# Side-chain replacements in a minibinder for a MoaD/ThiS family protein

The target, a MoaD/ThiS family protein from Streptosporangiales: MTTFRVSGALLRFTDFQPRLRVADGTVQSAIDELVGRYPGMAEVLYDRNGRLRRTHRFALNGELLTGRFLHLEVGSDDQIDILLAVSGG

The starting binder, an 88-residue helical design: PSAREEVEEIIREMEELIEEFAAQLGREDKEAVRRFSQRRGYRGFRAMQEGLEFAERGELTAEQVRRLYDVANRFIAAWERLVDDLDQ

This is the structural model for those sequences.
């Protein structure tokens, strides 16, 4: 199982569960499983065209993901973080 | 440490990261800069999020909230500038 960490304003979408176990796979499959479990996350994470919004950053094992990262493999010792960018007061 | 003490450390750390990111601009070893941005960016975004959680819980002074928002916006701008420089 891969760990998905959610914090800050995103906690209200996961019933205030900060760490969620998801099946091993890719970064994309982990996001898909999270959204499937907590459908309210879809509107926060995706725009109207089904693309990830730039208002959030993703990290894998303490390093921010940049470029094309959705195909990266994730396993049982891996942690994915969603980090919210500041949106002004 | 209290939230008010922790946020002062957060602000200082983010100010240091802003300077570190600016110092990386234009360097030739793009792979080293990319790795730096990924690790130090993560640390900065984590620190920012912790500070904002203190603010949301009402644990900071109004002045500290204002300073936290200021440094957070400057941090994001500095990090995005560095990432854009890597794509040149």
């Amino acid at each position: 199982m891969t760990t998905f960490r959610v914090s800050g304003a995103l906690l209200r979408f996961t019933d205030f569960q900060p760490r969620l176990r998801v099946a091993d796979g890719t970064v994309q499959s982990a996001i898909d499983e999270l959204v499937g479990r907590y459908p309210g996350m879809a509107e926060v994470l995706y725009d109207r065209n089904g693309r990830l919004r730039r208002t959030h950053r993703f990290a894998l094992n303490g390093e921010l993901l940049t470029g094309r990262f959705l195909h990266l493999e994730v396993g049982s010792d891996d942690q994915i973080d969603i980090l919210l960018a500041v949106s002004g007061g | 440490p209290s939230a008010r003490e922790e946020v002062e450390e957060i602000i200082r750390e983010m100010e240091e990261l802003i300077e570190e990111f600016a110092a990386q601009l234009g360097r030739e070893d793009k792979e080293a800069v990319r790795r730096f941005s990924q690790r130090r960016g993560y640390r900065g975004f984590r620190a920012m999020q912790e500070g904002l959680e203190f603010a949301e819980r009402g644990e900071l002074t109004a002045e500290q909230v204002r300073r936290l928002y200021d440094v957070a916006n400057r941090f994001i701008a500095a990090w995005e500038r560095l990432v854009d420089d890597l794509d040149q």

The site is a face of the target's strands, including Arg5, Arg57, Asp81 and Leu83, bordered by loops around Gly8, Glu63, Leu64 and Ala85. The binder meets it with its second and third helices. All structures and binding outcomes here are computed predictions, and none comes from an assay. Each candidate is built on the running best and compared with it.

## S37P

Carrying S37P, the binder forms a predicted interaction with the target that roughly matches that of the starting design. Ser37 only grazes the target's Leu64, and proline does the same, which suggests a peripheral position. Serine stays.

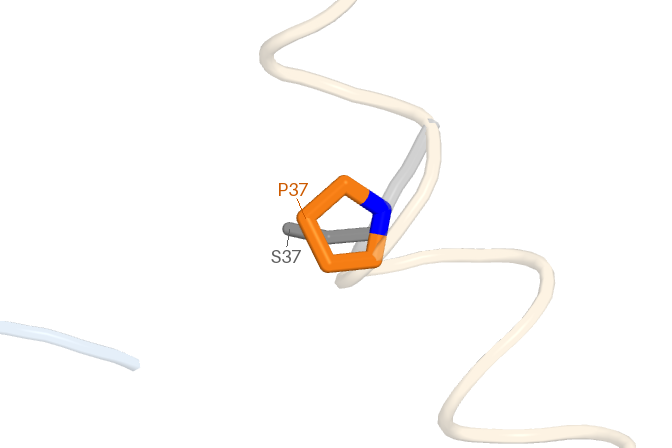
The S37P replacement, with the old side chain gray and the new one orange; target residues, blue in the close-ups, are too distant to appear here. Dashes in these pictures mark polar contacts in a single prediction; only those that persist from model to model count as bonds in the text.

## Q49N

One would expect the Q49N variant to bind more tightly than the running best. In helix 2, Gln49 hydrogen-bonds to the target's Ser7 and rests against Leu83. Asparagine, one methylene shorter, gives up Ser7 but keeps Leu83, adds contact with Leu84 and hydrogen-bonds to its backbone. The shorter amide seems better placed to reach this strand. Q49N is carried forward.

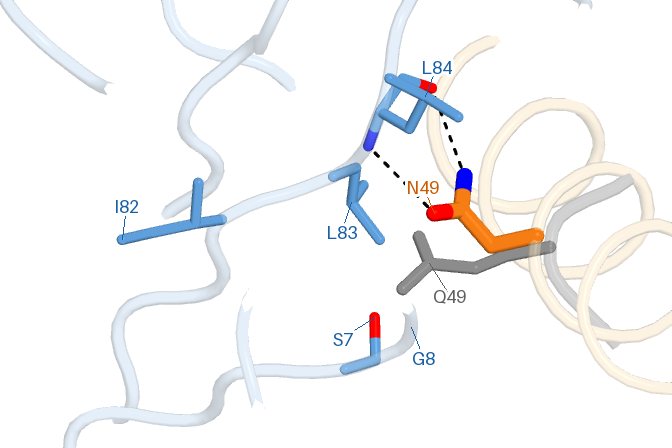
Q49N beside target residues Ser7, Gly8, Leu83 and Leu84.

## E56A

If E56A were made, binding would probably be compromised. Glu56 only brushes the target's Ala9, and alanine makes no lasting contact. Elsewhere, the binder's Asn73 loses a hydrogen bond to the target's Ser87 while some packing is gained, so the contacts offer no clear cause. Glutamate stays.

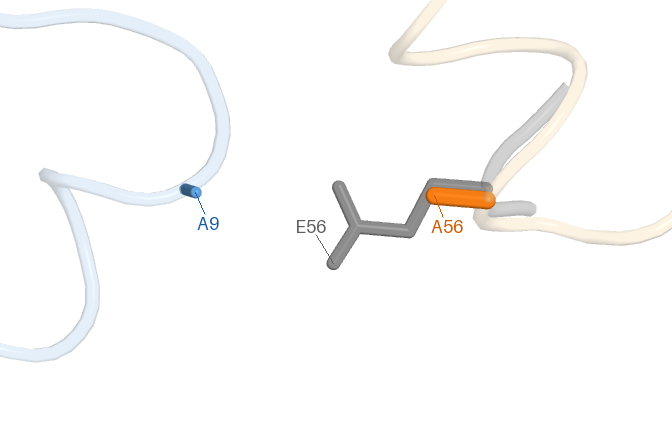
E56A near the target's Ala9.

## R39N and Y42L

With R39N and Y42L, engagement with the target likely fades sharply, and the complex cannot be modelled reliably. Arg39 forms a salt bridge with the target's Glu63. Tyr42 lies against the target's Ala59, Gly62 and Leu83 and hydrogen-bonds to Asp81. The pair removes a positive charge, a ring and a hydroxyl at once, so neither replacement can be singled out. Both are discarded.

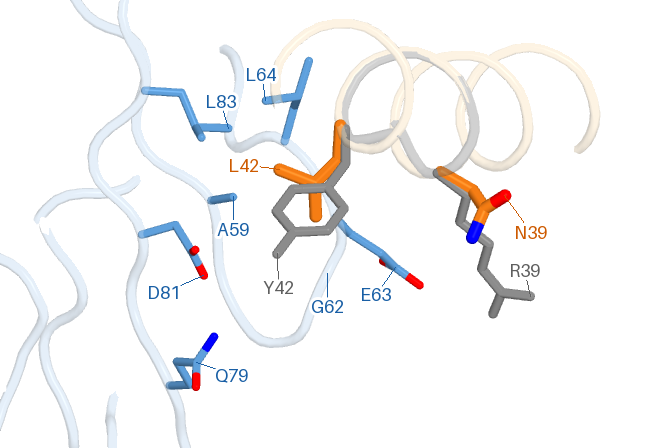
R39N and Y42L laid onto the earlier design's pose, with target residues including Ala59, Glu63, Asp81 and Leu83.

## Y42E and E53F

Predicted affinity after Y42E and E53F stands far below that of the running best, with no dependable binding arrangement. Glutamate at 42 would bring a negative charge near the target's Asp81, while phenylalanine cannot supply the side-chain hydrogen bond of Glu53 to the backbone of the target's Gly8. Either could be costly, and neither is kept.

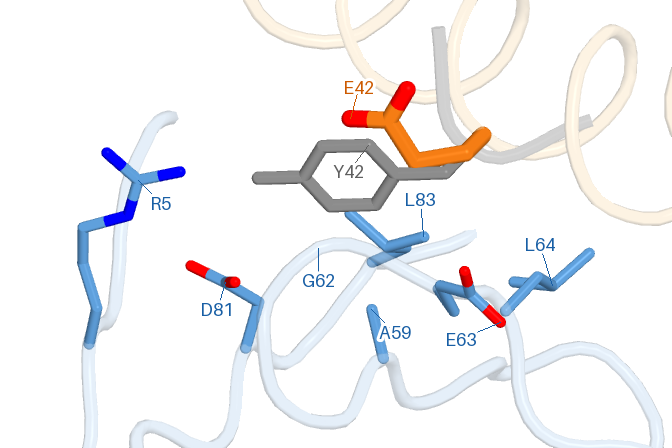
Y42E among target residues including Arg5, Glu63, Asp81 and Leu83.

## E56K

Carrying E56K, the binder forms a predicted interaction that is weaker than that of the running best. Lysine skims the target's Ala9 much as glutamate does, while the binder's Tyr69 loses contact with the target's Gly88 and Gly89. Since alanine also fares worse, the negative charge may matter, though no direct contact shows why. Glu56 remains.

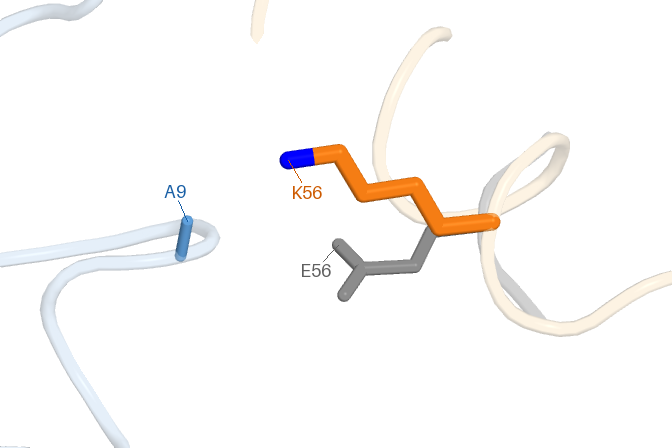
E56K near the target's Ala9.

## R46E

One would expect the R46E variant to bind far more weakly than the running best. The binder's Arg46 sits close to the target's Arg5, an apparent repulsion, and glutamate turns this into a salt bridge. However, arginine also lies against the target's Leu83, and glutamate does not. Packing by the long side chain may be worth more than the charge pairing. Arginine is retained.

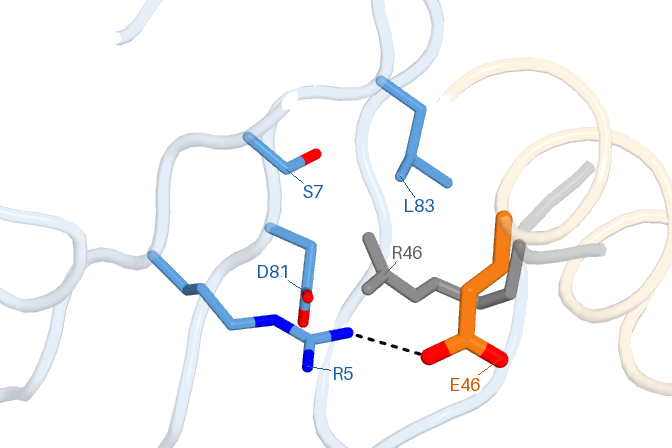
R46E with target residues Arg5, Ser7, Asp81 and Leu83.

## R46P and Y69F

If R46P and Y69F were made, binding would probably be severely compromised; the binder's placement becomes uncertain. Proline removes the arginine that covers the target's Leu83 and tends to disrupt helices. Phenylalanine removes the hydroxyl of Tyr69, which meets the target's Gly88 and Gly89. Proline is the more natural suspect, but the effects are not separated, and both replacements are dropped.

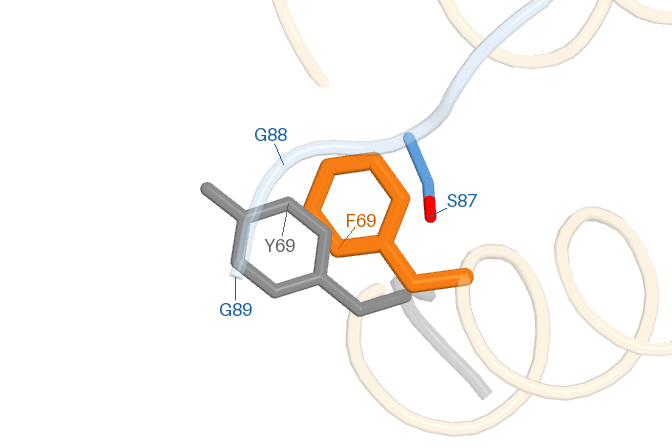
Y69F laid onto the earlier design's pose, beside the target's Ser87, Gly88 and Gly89.

## R39S

The R39S variant's engagement with the target likely fades steeply. Arginine lies along the target's Glu63 and pairs with its charge, whereas serine just reaches Gly62. This single replacement suggests that a long, positive side chain matters here, and that losing it could have contributed to the R39N and Y42L result. Arg39 stays.

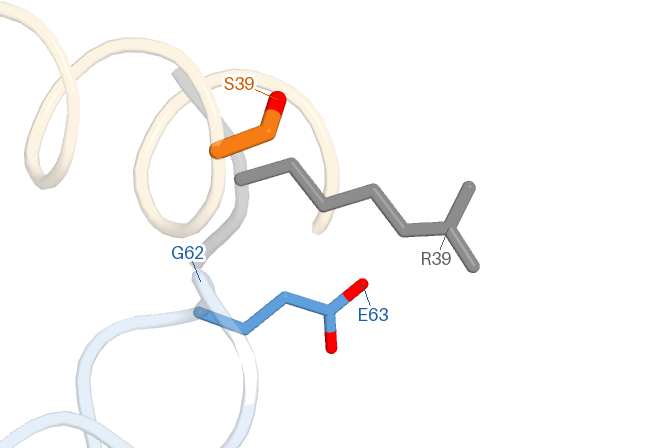
R39S beside the target's Gly62 and Glu63.

## Y42F and E53I

Computed affinity after Y42F and E53I stands far below that of the running best, and no trustworthy complex emerges. Phenylalanine keeps the ring but lacks the hydroxyl that bonds to the target's Asp81. Isoleucine has no polar group to offer the backbone of the target's Gly8. Keeping the ring is thus insufficient in this pair, though either lost hydrogen bond could be responsible. Neither replacement is adopted.

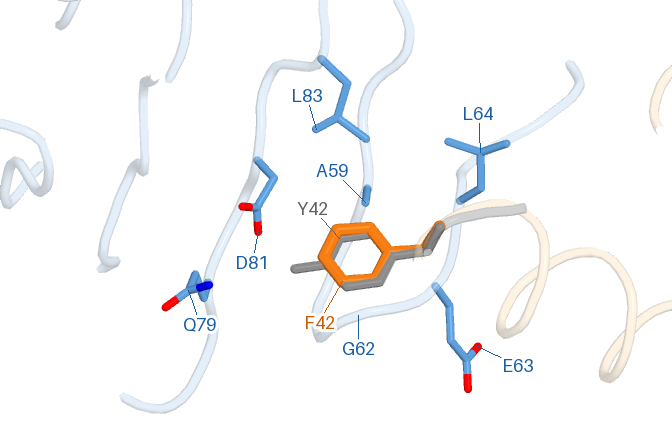
Y42F among target residues including Ala59, Gly62, Asp81 and Leu83.

## R46Q and L52W

Carrying R46Q and L52W, the binder forms a predicted interaction far weaker than that of the running best. Glutamine removes the like charge near the target's Arg5 but makes only glancing contact with Leu83. Tryptophan presses against the target's Val86, which Leu52 merely brushes. The result fits the proposed packing role of Arg46, although tryptophan's bulk may also cost something. Both are set aside.

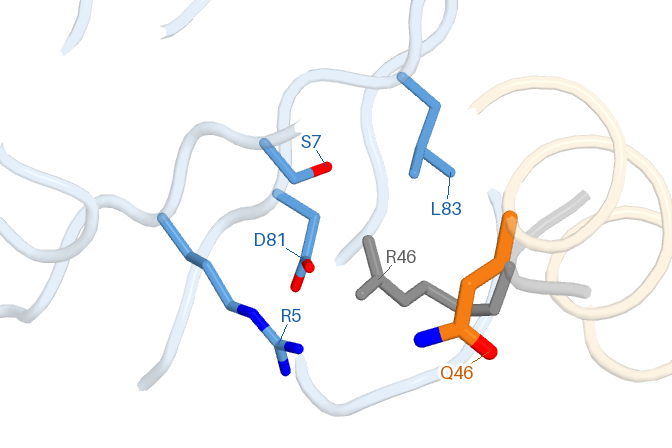
R46Q with target residues Arg5, Ser7, Asp81 and Leu83.

## Q38R and L52R

One would expect the variant with Q38R and L52R to bind more weakly than the running best. Arg38 gains a salt bridge to the target's Glu63 and keeps the backbone hydrogen bond to Leu64, while Arg52 leans on the target's Val86. Meanwhile, the binder's Phe45 and Met48 lose the target's Ala85, and Asn49 loses its packing against Leu84. These central losses may outweigh the gains, and the pair is not kept.

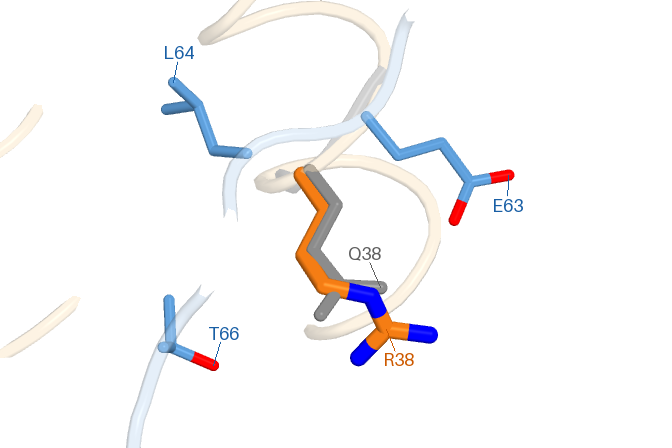
Q38R with the target's Glu63, Leu64 and Thr66.

## F45L

If F45L were made, binding would probably be improved. In the middle of the interface, Phe45 touches the target's Leu64, Leu83 and Ala85. Leucine keeps these contacts and adds Arg57, while the binder's Tyr42 gains contact with the target's Glu63 and Leu64. A smaller hydrophobic side chain may let helix 2 settle more snugly. F45L joins Q49N in the running best.

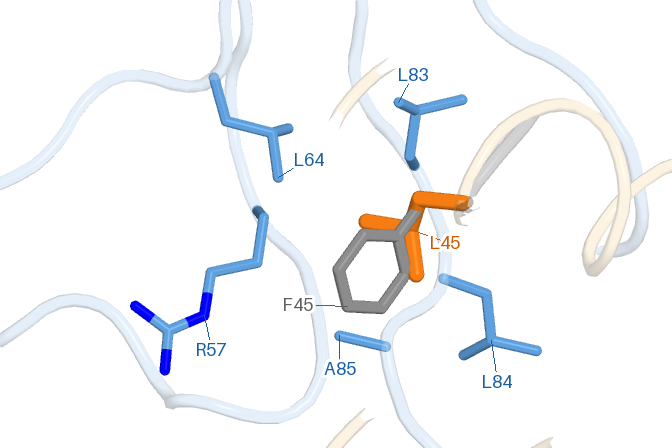
F45L among target residues including Arg57, Leu64, Leu83 and Ala85.

## E50R

The E50R variant's engagement with the target likely remains about steady. Neither glutamate nor arginine makes persistent contact with the target from this helix 2 position, which probably explains why reversing the charge matters so little. Glu50 stays.

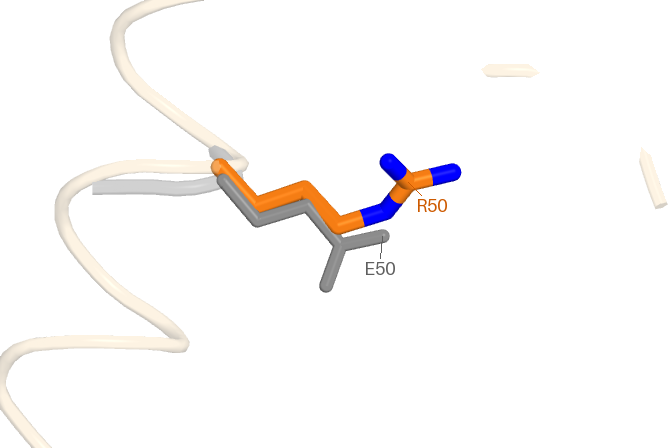
E50R, with no target residue close enough to be drawn.

## Q38R

Predicted affinity after Q38R alone stands about level with that of the running best. Arginine again forms a salt bridge with the target's Glu63, but the binder's Arg39 already pairs with that residue, so another partner may add little. The hydrogen bond to the target's Leu64 uses the backbone and survives. This hints that L52R drove the earlier loss, although the background now includes F45L. Gln38 is retained.

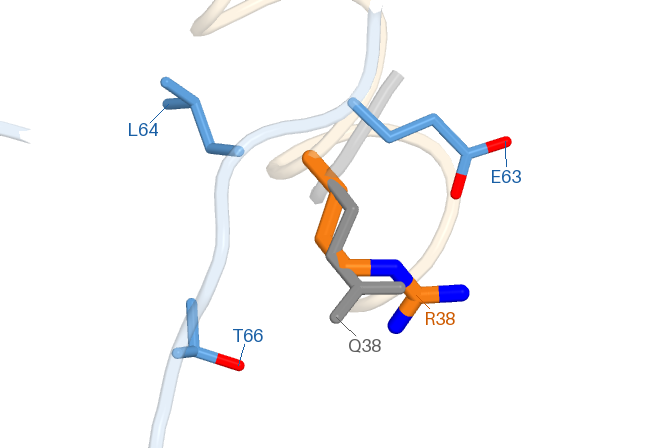
Q38R with the target's Glu63, Leu64 and Thr66.

## W79H and V83E

Carrying W79H and V83E, the binder forms a predicted interaction that is stronger than that of the running best. In helix 3, Trp79 covers the target's Arg57, Leu64 and Thr66, whereas histidine only lightly touches Arg57 and Leu64. Glu83 exchanges valine's contact with the target's Thr66 for a salt bridge to Arg57, and the binder's Asn49 gains a hydrogen bond to the target's Ser7. Less bulk and a complementary charge may suit this edge, but neither replacement is tested alone. Both are carried forward.

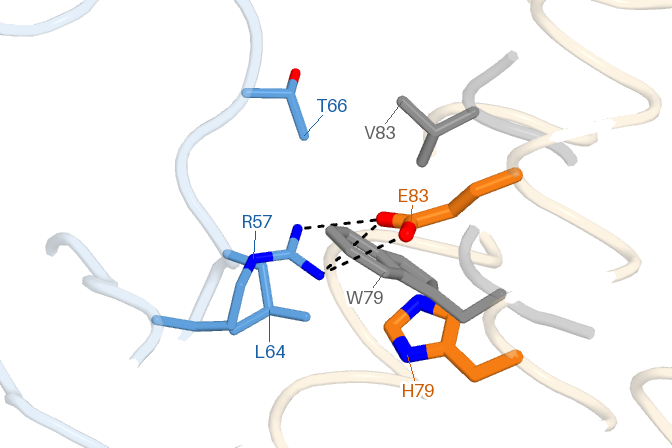
W79H and V83E with the target's Arg57, Leu64 and Thr66.

## What the target favors

The overall best design combines F45L, Q49N, W79H and V83E. Its complex is modelled with confidence, and it is predicted to bind far better than the starting design.

Its sequence: PSAREEVEEIIREMEELIEEFAAQLGREDKEAVRRFSQRRGYRGLRAMNEGLEFAERGELTAEQVRRLYDVANRFIAAHERLEDDLDQ

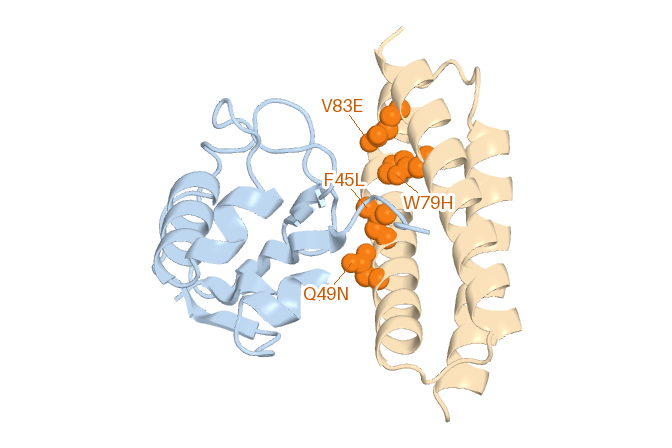
The final complex, with the target pale blue, the binder pale orange and the side chains that differ from the start as orange spheres.

The predictions favor a compact center on helix 2: leucine at binder position 45 against the target's Leu64, Leu83 and Ala85, and asparagine at 49 reaching the Leu84 backbone. They favor arginine at 39 for the target's Glu63, and at 46 over the target's Leu83 despite the neighboring Arg5. Tyr42, bonded to the target's Arg5 and Asp81, and Glu53, bonded to its Gly8 backbone, appear worth keeping, though both are changed only in pairs. On helix 3, histidine at 79 together with glutamate at 83 suits the surface around the target's Arg57.

The predictions argue against shortening Arg39 or Arg46, stripping the polar groups from 42 and 53 together, or replacing Glu56 with alanine or lysine. Larger residues at 52 appear only in pairs that fare worse, and the changes tried at 37, 38 and 50 make little difference alone. A new salt bridge is not sufficient for a predicted gain, particularly when it costs packing against the target's Leu83.